# Nanobody design against a Mycobacteriaceae plasmid stabilization protein

The target was a plasmid stabilization protein from Mycobacteriaceae: MALAFHPEAAQRWTSLCSSTQPYERAVREAVAAVLRRLDSDPQRHRVGAIQFTTTPTVWAQTVAVDEGADWVIIWTVDNATEIRILRIEPAPSL

The starting nanobody, numbered sequentially along its chain: QLQLVESGGGLVQAGGSMRLSCAASGTEDIFKIGWHRQAPGKQRELVAKILQGRTKYDDSVKGRFTISRDNTKNTVYLQMNSLKVEDTAVYYCAATSLENFSYRYWGQGTQVTVSS

Predicted structure:
Amino acid sequence: MALAFHPEAAQRWTSLCSSTQPYERAVREAVAAVLRRLDSDPQRHRVGAIQFTTTPTVWAQTVAVDEGADWVIIWTVDNATEIRILRIEPAPSL
Amino acid sequence: QLQLVESGGGLVQAGGSMRLSCAASGTEDIFKIGWHRQAPGKQRELVAKILQGRTKYDDSVKGRFTISRDNTKNTVYLQMNSLKVEDTAVYYCAATSLENFSYRYWGQGTQVTVSS
Repeated sequence: MALAFHPEAAQRWTSLCSSTQPYERAVREAVAAVLRRLDSDPQRHRVGAIQFTTTPTVWAQTVAVDEGADWVIIWTVDNATEIRILRIEPAPSL
Repeated sequence: QLQLVESGGGLVQAGGSMRLSCAASGTEDIFKIGWHRQAPGKQRELVAKILQGRTKYDDSVKGRFTISRDNTKNTVYLQMNSLKVEDTAVYYCAATSLENFSYRYWGQGTQVTVSS
């Protein structure tokens, strides 16, 4: 079961992976931990995530990055185990 | 679209309690929701926020204020105990939506006045 990426999420992930900026490297590490969890154990994708009853249903997990805004990963599940990453972006401030 | 309407403000004596409510309505899904306040002559500051049960408070209100959310009524509450004169401010409900991370929604505000 491989992760699928919405095009905009794929572009953001590629940008984070290619960055040499220290902040973006820290973001990459934090996001990678979430993506690795989702890829290795997709049946337990909900653990540590917040569910939104949108159409379709989505889940979100925020990650803290010390030097800047928190980031958020948003995904949906097309089948019980097919996870599609919809968004990877800075979380909004309240 | 998301609309926020505050209620519950008013005059209260120092040491007293007050509960603010924020009713949310509209077609967008709330991501974060919470309260700011603005005292006379000061910048608006975050008081408390909640994201699906995870709460955060400004240090000046920890232990005195409690934010909670009733998802069945789409309403957020701020319970304010042990009120102090410095808590006097206009309190604003604020929210971000899942659909639009670049926009922050605001209520019209409700006045809280703490008299000594």

Every structure and outcome here came from computational prediction, and none was measured in a lab.

## 1. Asp29, Phe101 and Arg104

The first mutant had isoleucine in place of Asp29, valine in place of Phe101 and tyrosine in place of Arg104. Asp29, in CDR1, had touched target Thr54. In CDR3, Phe101 had covered target Val72, Ile74, Arg87, Glu89 and Pro92, while Arg104 had met Leu94 and hydrogen-bonded to the Ser93 backbone.

This was a far poorer predicted binder than the starting design, with no reliable placement on the target. Losing the aromatic ring may have mattered, but the changes were not separated.

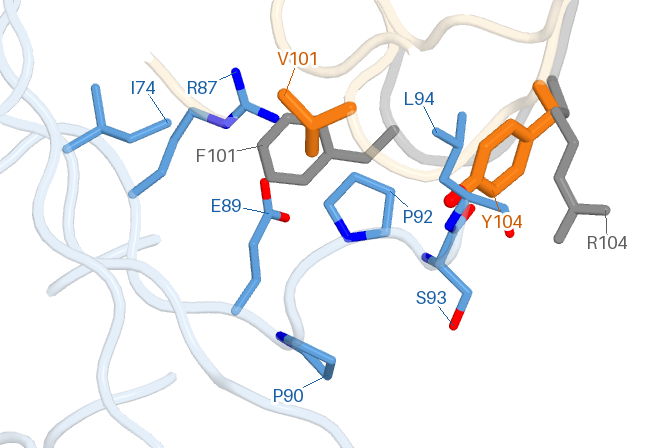
Valine in place of Phe101 and tyrosine in place of Arg104, overlaid on the earlier pose (old side chains gray, new orange), near target Arg87, Pro92 and Leu94 (blue). The close-ups each come from a single predicted structure, whose polar contacts are dashed; some don't hold up in repeat predictions, and the text doesn't count them.

## 2. Lys32, Thr96 and Phe101

Next came leucine in place of Lys32, isoleucine in place of Thr96 and leucine in place of Phe101. Lys32, in CDR1, had touched target Leu94 and hydrogen-bonded to the backbone of Pro92, the proline against which Thr96 and Phe101 both rested.

Predicted binding was about the same, so the starting design stayed. Leu32 touched target Leu94, Ile96 reached Pro92 and Leu94, and Leu101 kept only Pro92. Added packing may have offset the lost contacts.

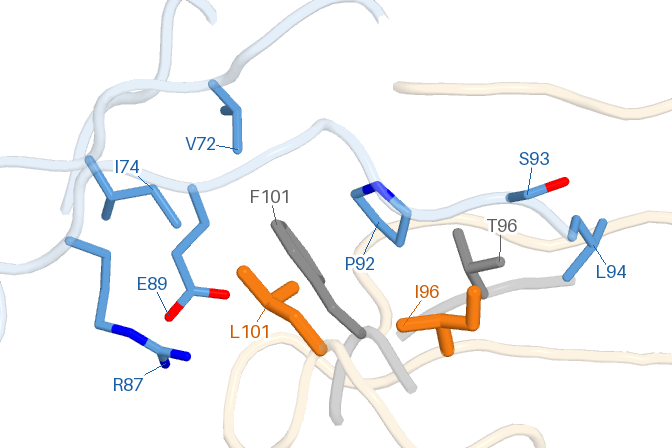
Leucine in place of Phe101 and isoleucine in place of Thr96, near target Pro92 and Leu94.

## 3. Phe31, Lys32 and Leu98

This mutant carried valine in place of Phe31, proline in place of Lys32 and lysine in place of Leu98. Phe31 had contacted target Phe52 and Pro92, and Lys32 had held Pro92 and Leu94. Leu98, in CDR3, had touched target Phe52 and made a backbone hydrogen bond to Arg87.

A much poorer predicted binder resulted, without a dependable pose. Weaker packing, a proline-distorted loop or a charge beside target Phe52 could each have contributed.

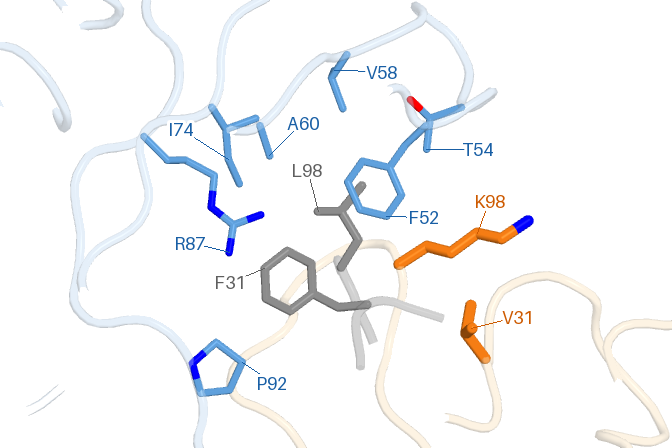
Lysine in place of Leu98 and valine in place of Phe31, overlaid on the earlier pose near target Phe52.

## 4. Thr96

The only change was tryptophan in place of Thr96, which had rested on target Pro92. It made a far poorer predicted binder that could not be docked with confidence. The bulky indole probably did not fit beside the proline.

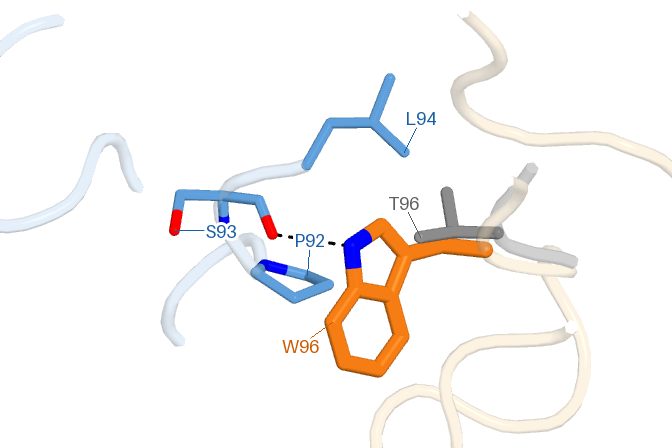
Tryptophan in place of Thr96, near target Pro92, Ser93 and Leu94.

## 5. Asp29

Asparagine went in place of Asp29, which had touched target Thr54. The mutant was a better predicted binder and became the running best. Asn29 kept that contact, while binder His36 stopped packing against target Leu94. Removing the negative charge may have helped, but the contacts did not explain the gain.

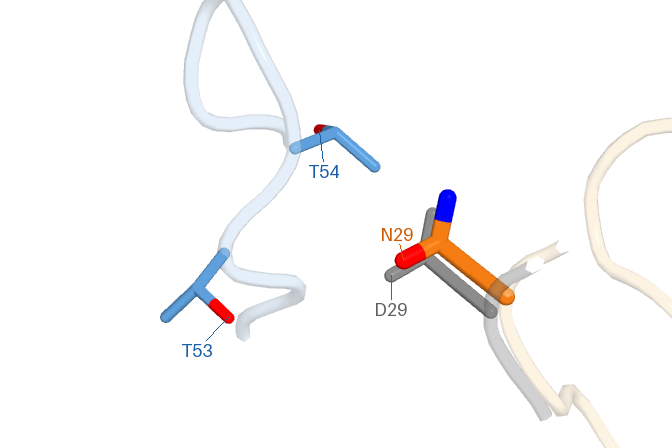
Asparagine in place of Asp29, near target Thr53 and Thr54.

## 6. Phe101

Here glycine stood in place of Phe101, whose ring had lain against target Val72, Arg87, Glu89 and Pro92. Predicted binding was far poorer. Gly101 only grazed Pro92, and binder Phe31, Lys32 and Thr96 lost their contacts with it, although others formed elsewhere. The ring seemed to support the whole cluster around that proline.

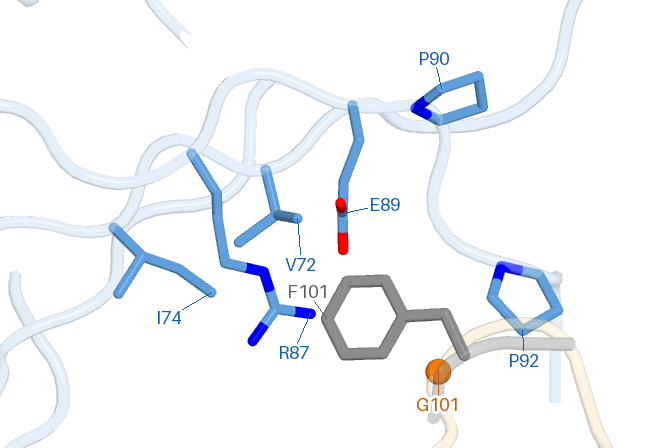
Glycine in place of Phe101, near target Val72, Glu89 and Pro92.

## 7. Arg54, Ala95 and Thr96

This mutant combined serine in place of Arg54, tyrosine in place of Ala95 and leucine in place of Thr96. Arg54, in CDR2, had touched target Ile50, Ala95 had brushed Leu94, and Thr96 had met Pro92.

It was a much poorer predicted binder, with no convincing pose. Crowding at the base of CDR3 was one possible cause.

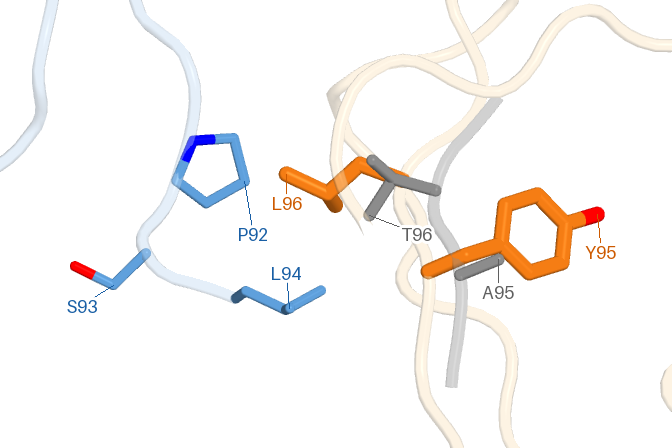
Leucine in place of Thr96 and tyrosine in place of Ala95, near target Pro92 and Leu94.

## 8. Gly53

Arginine was put in place of Gly53, a CDR2 residue without a lasting target contact. Predicted binding hardly moved, and the change was dropped. The arginine found no steady partner either.

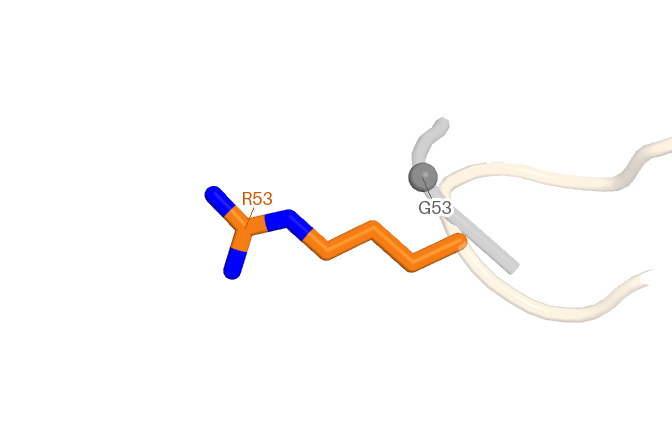
Arginine in place of Gly53, with no target residue close enough to draw.

## 9. Lys32, Ser97 and Leu98

The changes were valine in place of Lys32, leucine in place of Ser97 and isoleucine in place of Leu98. Lys32 had held target Pro92 and Leu94, Ser97 had lacked a steady contact, and Leu98 had engaged Phe52 and Arg87.

Together they gave a better predicted binder, and all three joined Asn29 in the running best. Val32 gave up the hydrogen bond but packed against target Pro92 and Leu94. Ile98 kept the leucine's contacts and added target Ile74, while Leu97 stayed unengaged. Binder Asn29 also gained contact with target Phe52 and a hydrogen bond to the Thr53 backbone. The branched side chains probably suited these nonpolar surfaces, though no single change could be credited.

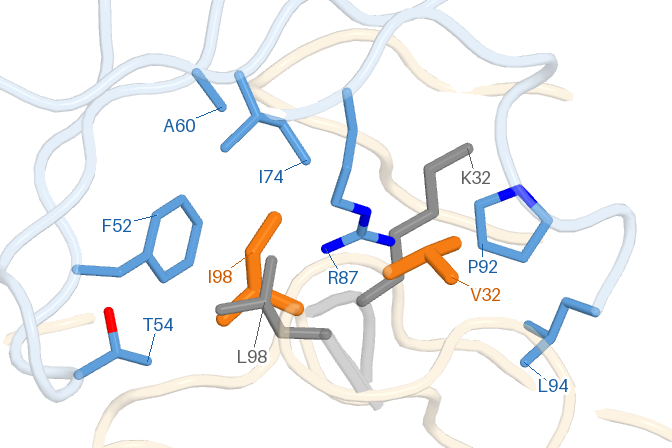
Isoleucine in place of Leu98 and valine in place of Lys32, near target Phe52, Ile74, Pro92 and Leu94.

## 10. Gln52

Leucine was tried in place of Gln52 in CDR2. The glutamine had touched target Ile50 and hydrogen-bonded to the Ala60 and Thr62 backbones and the Thr62 side chain.

The mutant was a poorer predicted binder. Leu52 lay against target Ile50, Phe52, Ala60, Gln61 and Thr62, but binder Ile98 lost its bond to target Arg87. Broader packing apparently could not replace the amide's hydrogen bonds to the target strand.

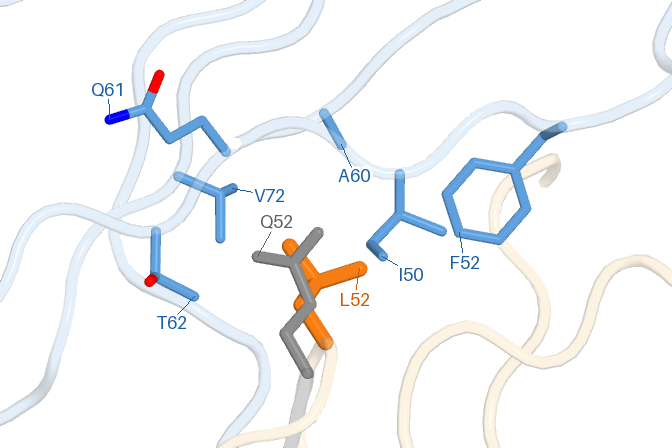
Leucine in place of Gln52, near target Ile50, Ala60 and Thr62.

## 11. Phe101

This time leucine in place of Phe101 was the sole change, replacing a ring that had touched target Val72, Glu89 and Pro92. A poorer predicted binder emerged. Leu101 kept the latter two contacts but missed Val72, suggesting that reach mattered. In mutant 2, different surrounding residues may have masked that cost.

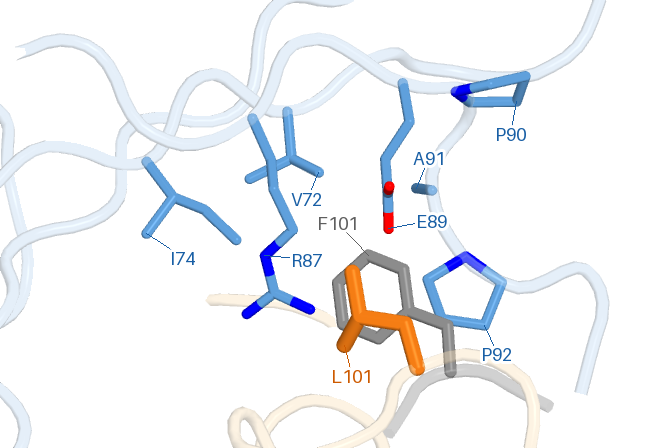
Leucine in place of Phe101, near target Val72, Glu89 and Pro92.

## 12. Lys56

Serine went in place of Lys56, which had formed a salt bridge from CDR2 to target Asp70. This was a comparable predicted binder, and the running best stood. Ser56 made no lasting contact, so the bridge probably contributed little, as is common on protein surfaces.

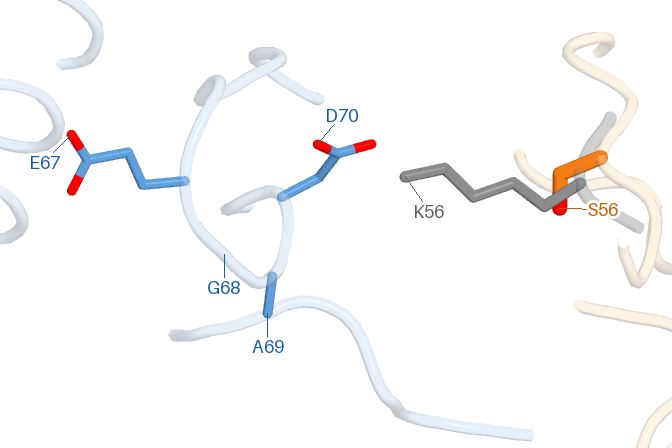
Serine in place of Lys56, near target Glu67 and Asp70.

## 13. Ile98

This mutant had aspartate in place of Ile98, which had packed against target Phe52 and Ile74 and made a backbone hydrogen bond to Arg87. It proved a far poorer predicted binder, with no trustworthy pose. Burying a carboxylate against that hydrophobic patch was probably too costly.

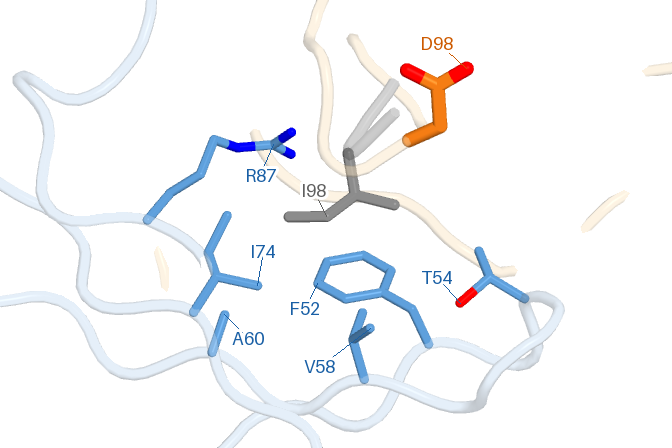
Aspartate in place of Ile98, near target Phe52, Ile74 and Arg87.

## 14. Ala94

Tyrosine was put in place of Ala94, a CDR3 residue that had touched the target's last residue, Leu94. Predicted binding became much poorer. Tyr94 still met that leucine, but binder Val32 lost contact with it and framework His36 lost its hydrogen bond to the leucine's backbone. The large ring probably pushed the target's tail aside.

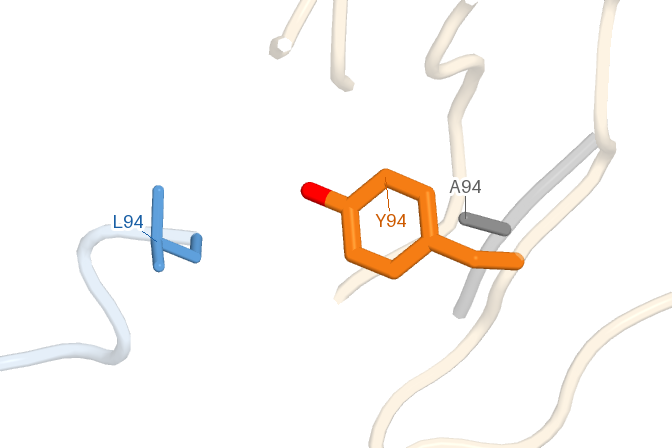
Tyrosine in place of binder Ala94, near target Leu94.

## 15. Glu99

The change was aspartate in place of Glu99, a CDR3 residue that had leaned on target Thr54. The mutant was a similar predicted binder and was not kept. Asp99 only skimmed target Thr54 and Arg87, while binder Asn29 gained a hydrogen bond to target Thr53. Side-chain length seemed to matter little here.

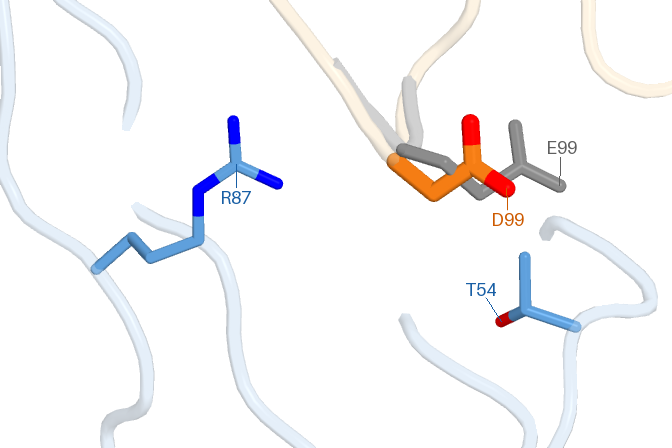
Aspartate in place of Glu99, near target Thr54 and Arg87.

## 16. Ala95, Ile98 and Arg104

This mutant had arginine in place of Ala95, threonine in place of Ile98 and tyrosine in place of Arg104. Ala95 had grazed target Leu94, Arg104 had packed against it, and Ile98 had engaged Phe52, Ile74 and Arg87.

The result was a far poorer predicted binder whose placement was uncertain. Bulk near the target's tail or polarity at binder position 98 might have been responsible.

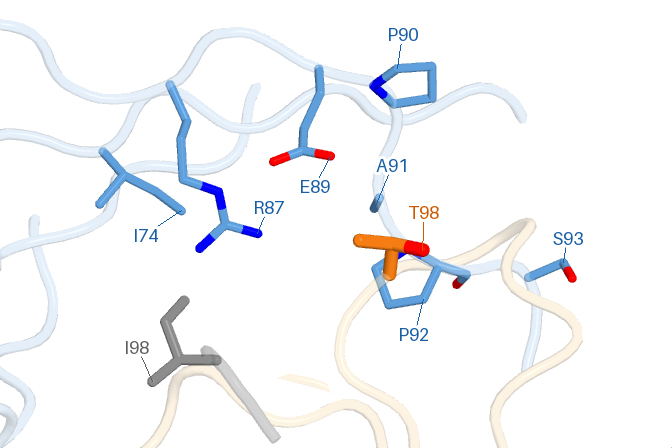
Threonine in place of Ile98, overlaid on the earlier pose near target Ile74 and Arg87.

## What the predictions favored

The overall best was mutant 9, carrying Asn29, Val32, Leu97 and Ile98. It was a far better predicted binder than the start, with a confidently modelled interface.

Its sequence: QLQLVESGGGLVQAGGSMRLSCAASGTENIFVIGWHRQAPGKQRELVAKILQGRTKYDDSVKGRFTISRDNTKNTVYLQMNSLKVEDTAVYYCAATLIENFSYRYWGQGTQVTVSS

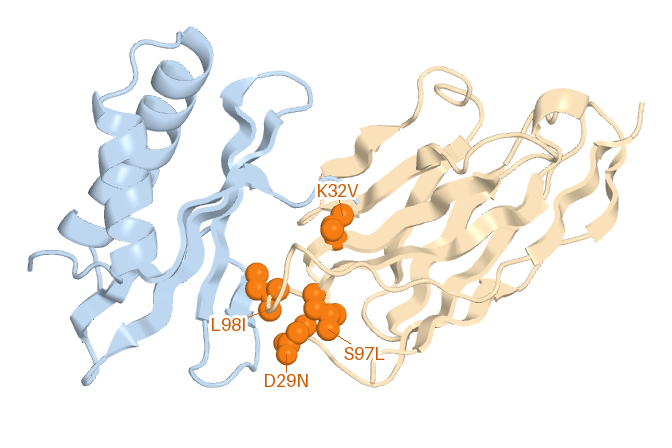
The final complex, with the target pale blue, the binder pale orange and the changed side chains as orange spheres.

The predictions favored closely fitted nonpolar contacts in two areas. The target's tail, Pro92 to Leu94, was held by the binder's compact Val32, Ala94 and Thr96, with a hydrogen bond from His36. The strand surface around target Phe52, Val72 and Ile74 suited a branched hydrophobic residue at binder position 98 and phenylalanine at 101. Binder Phe31 spanned both areas, though it was never changed alone.

Among the binder's polar positions, the predictions preferred hydrogen-bonding glutamine over leucine at 52, and neutral asparagine over aspartate at 29. Positions 53, 56 and 99 tolerated the changes tried. The clearest things to avoid were large aromatics at 94 or 96, a negative charge at 98, and a smaller side chain at 101.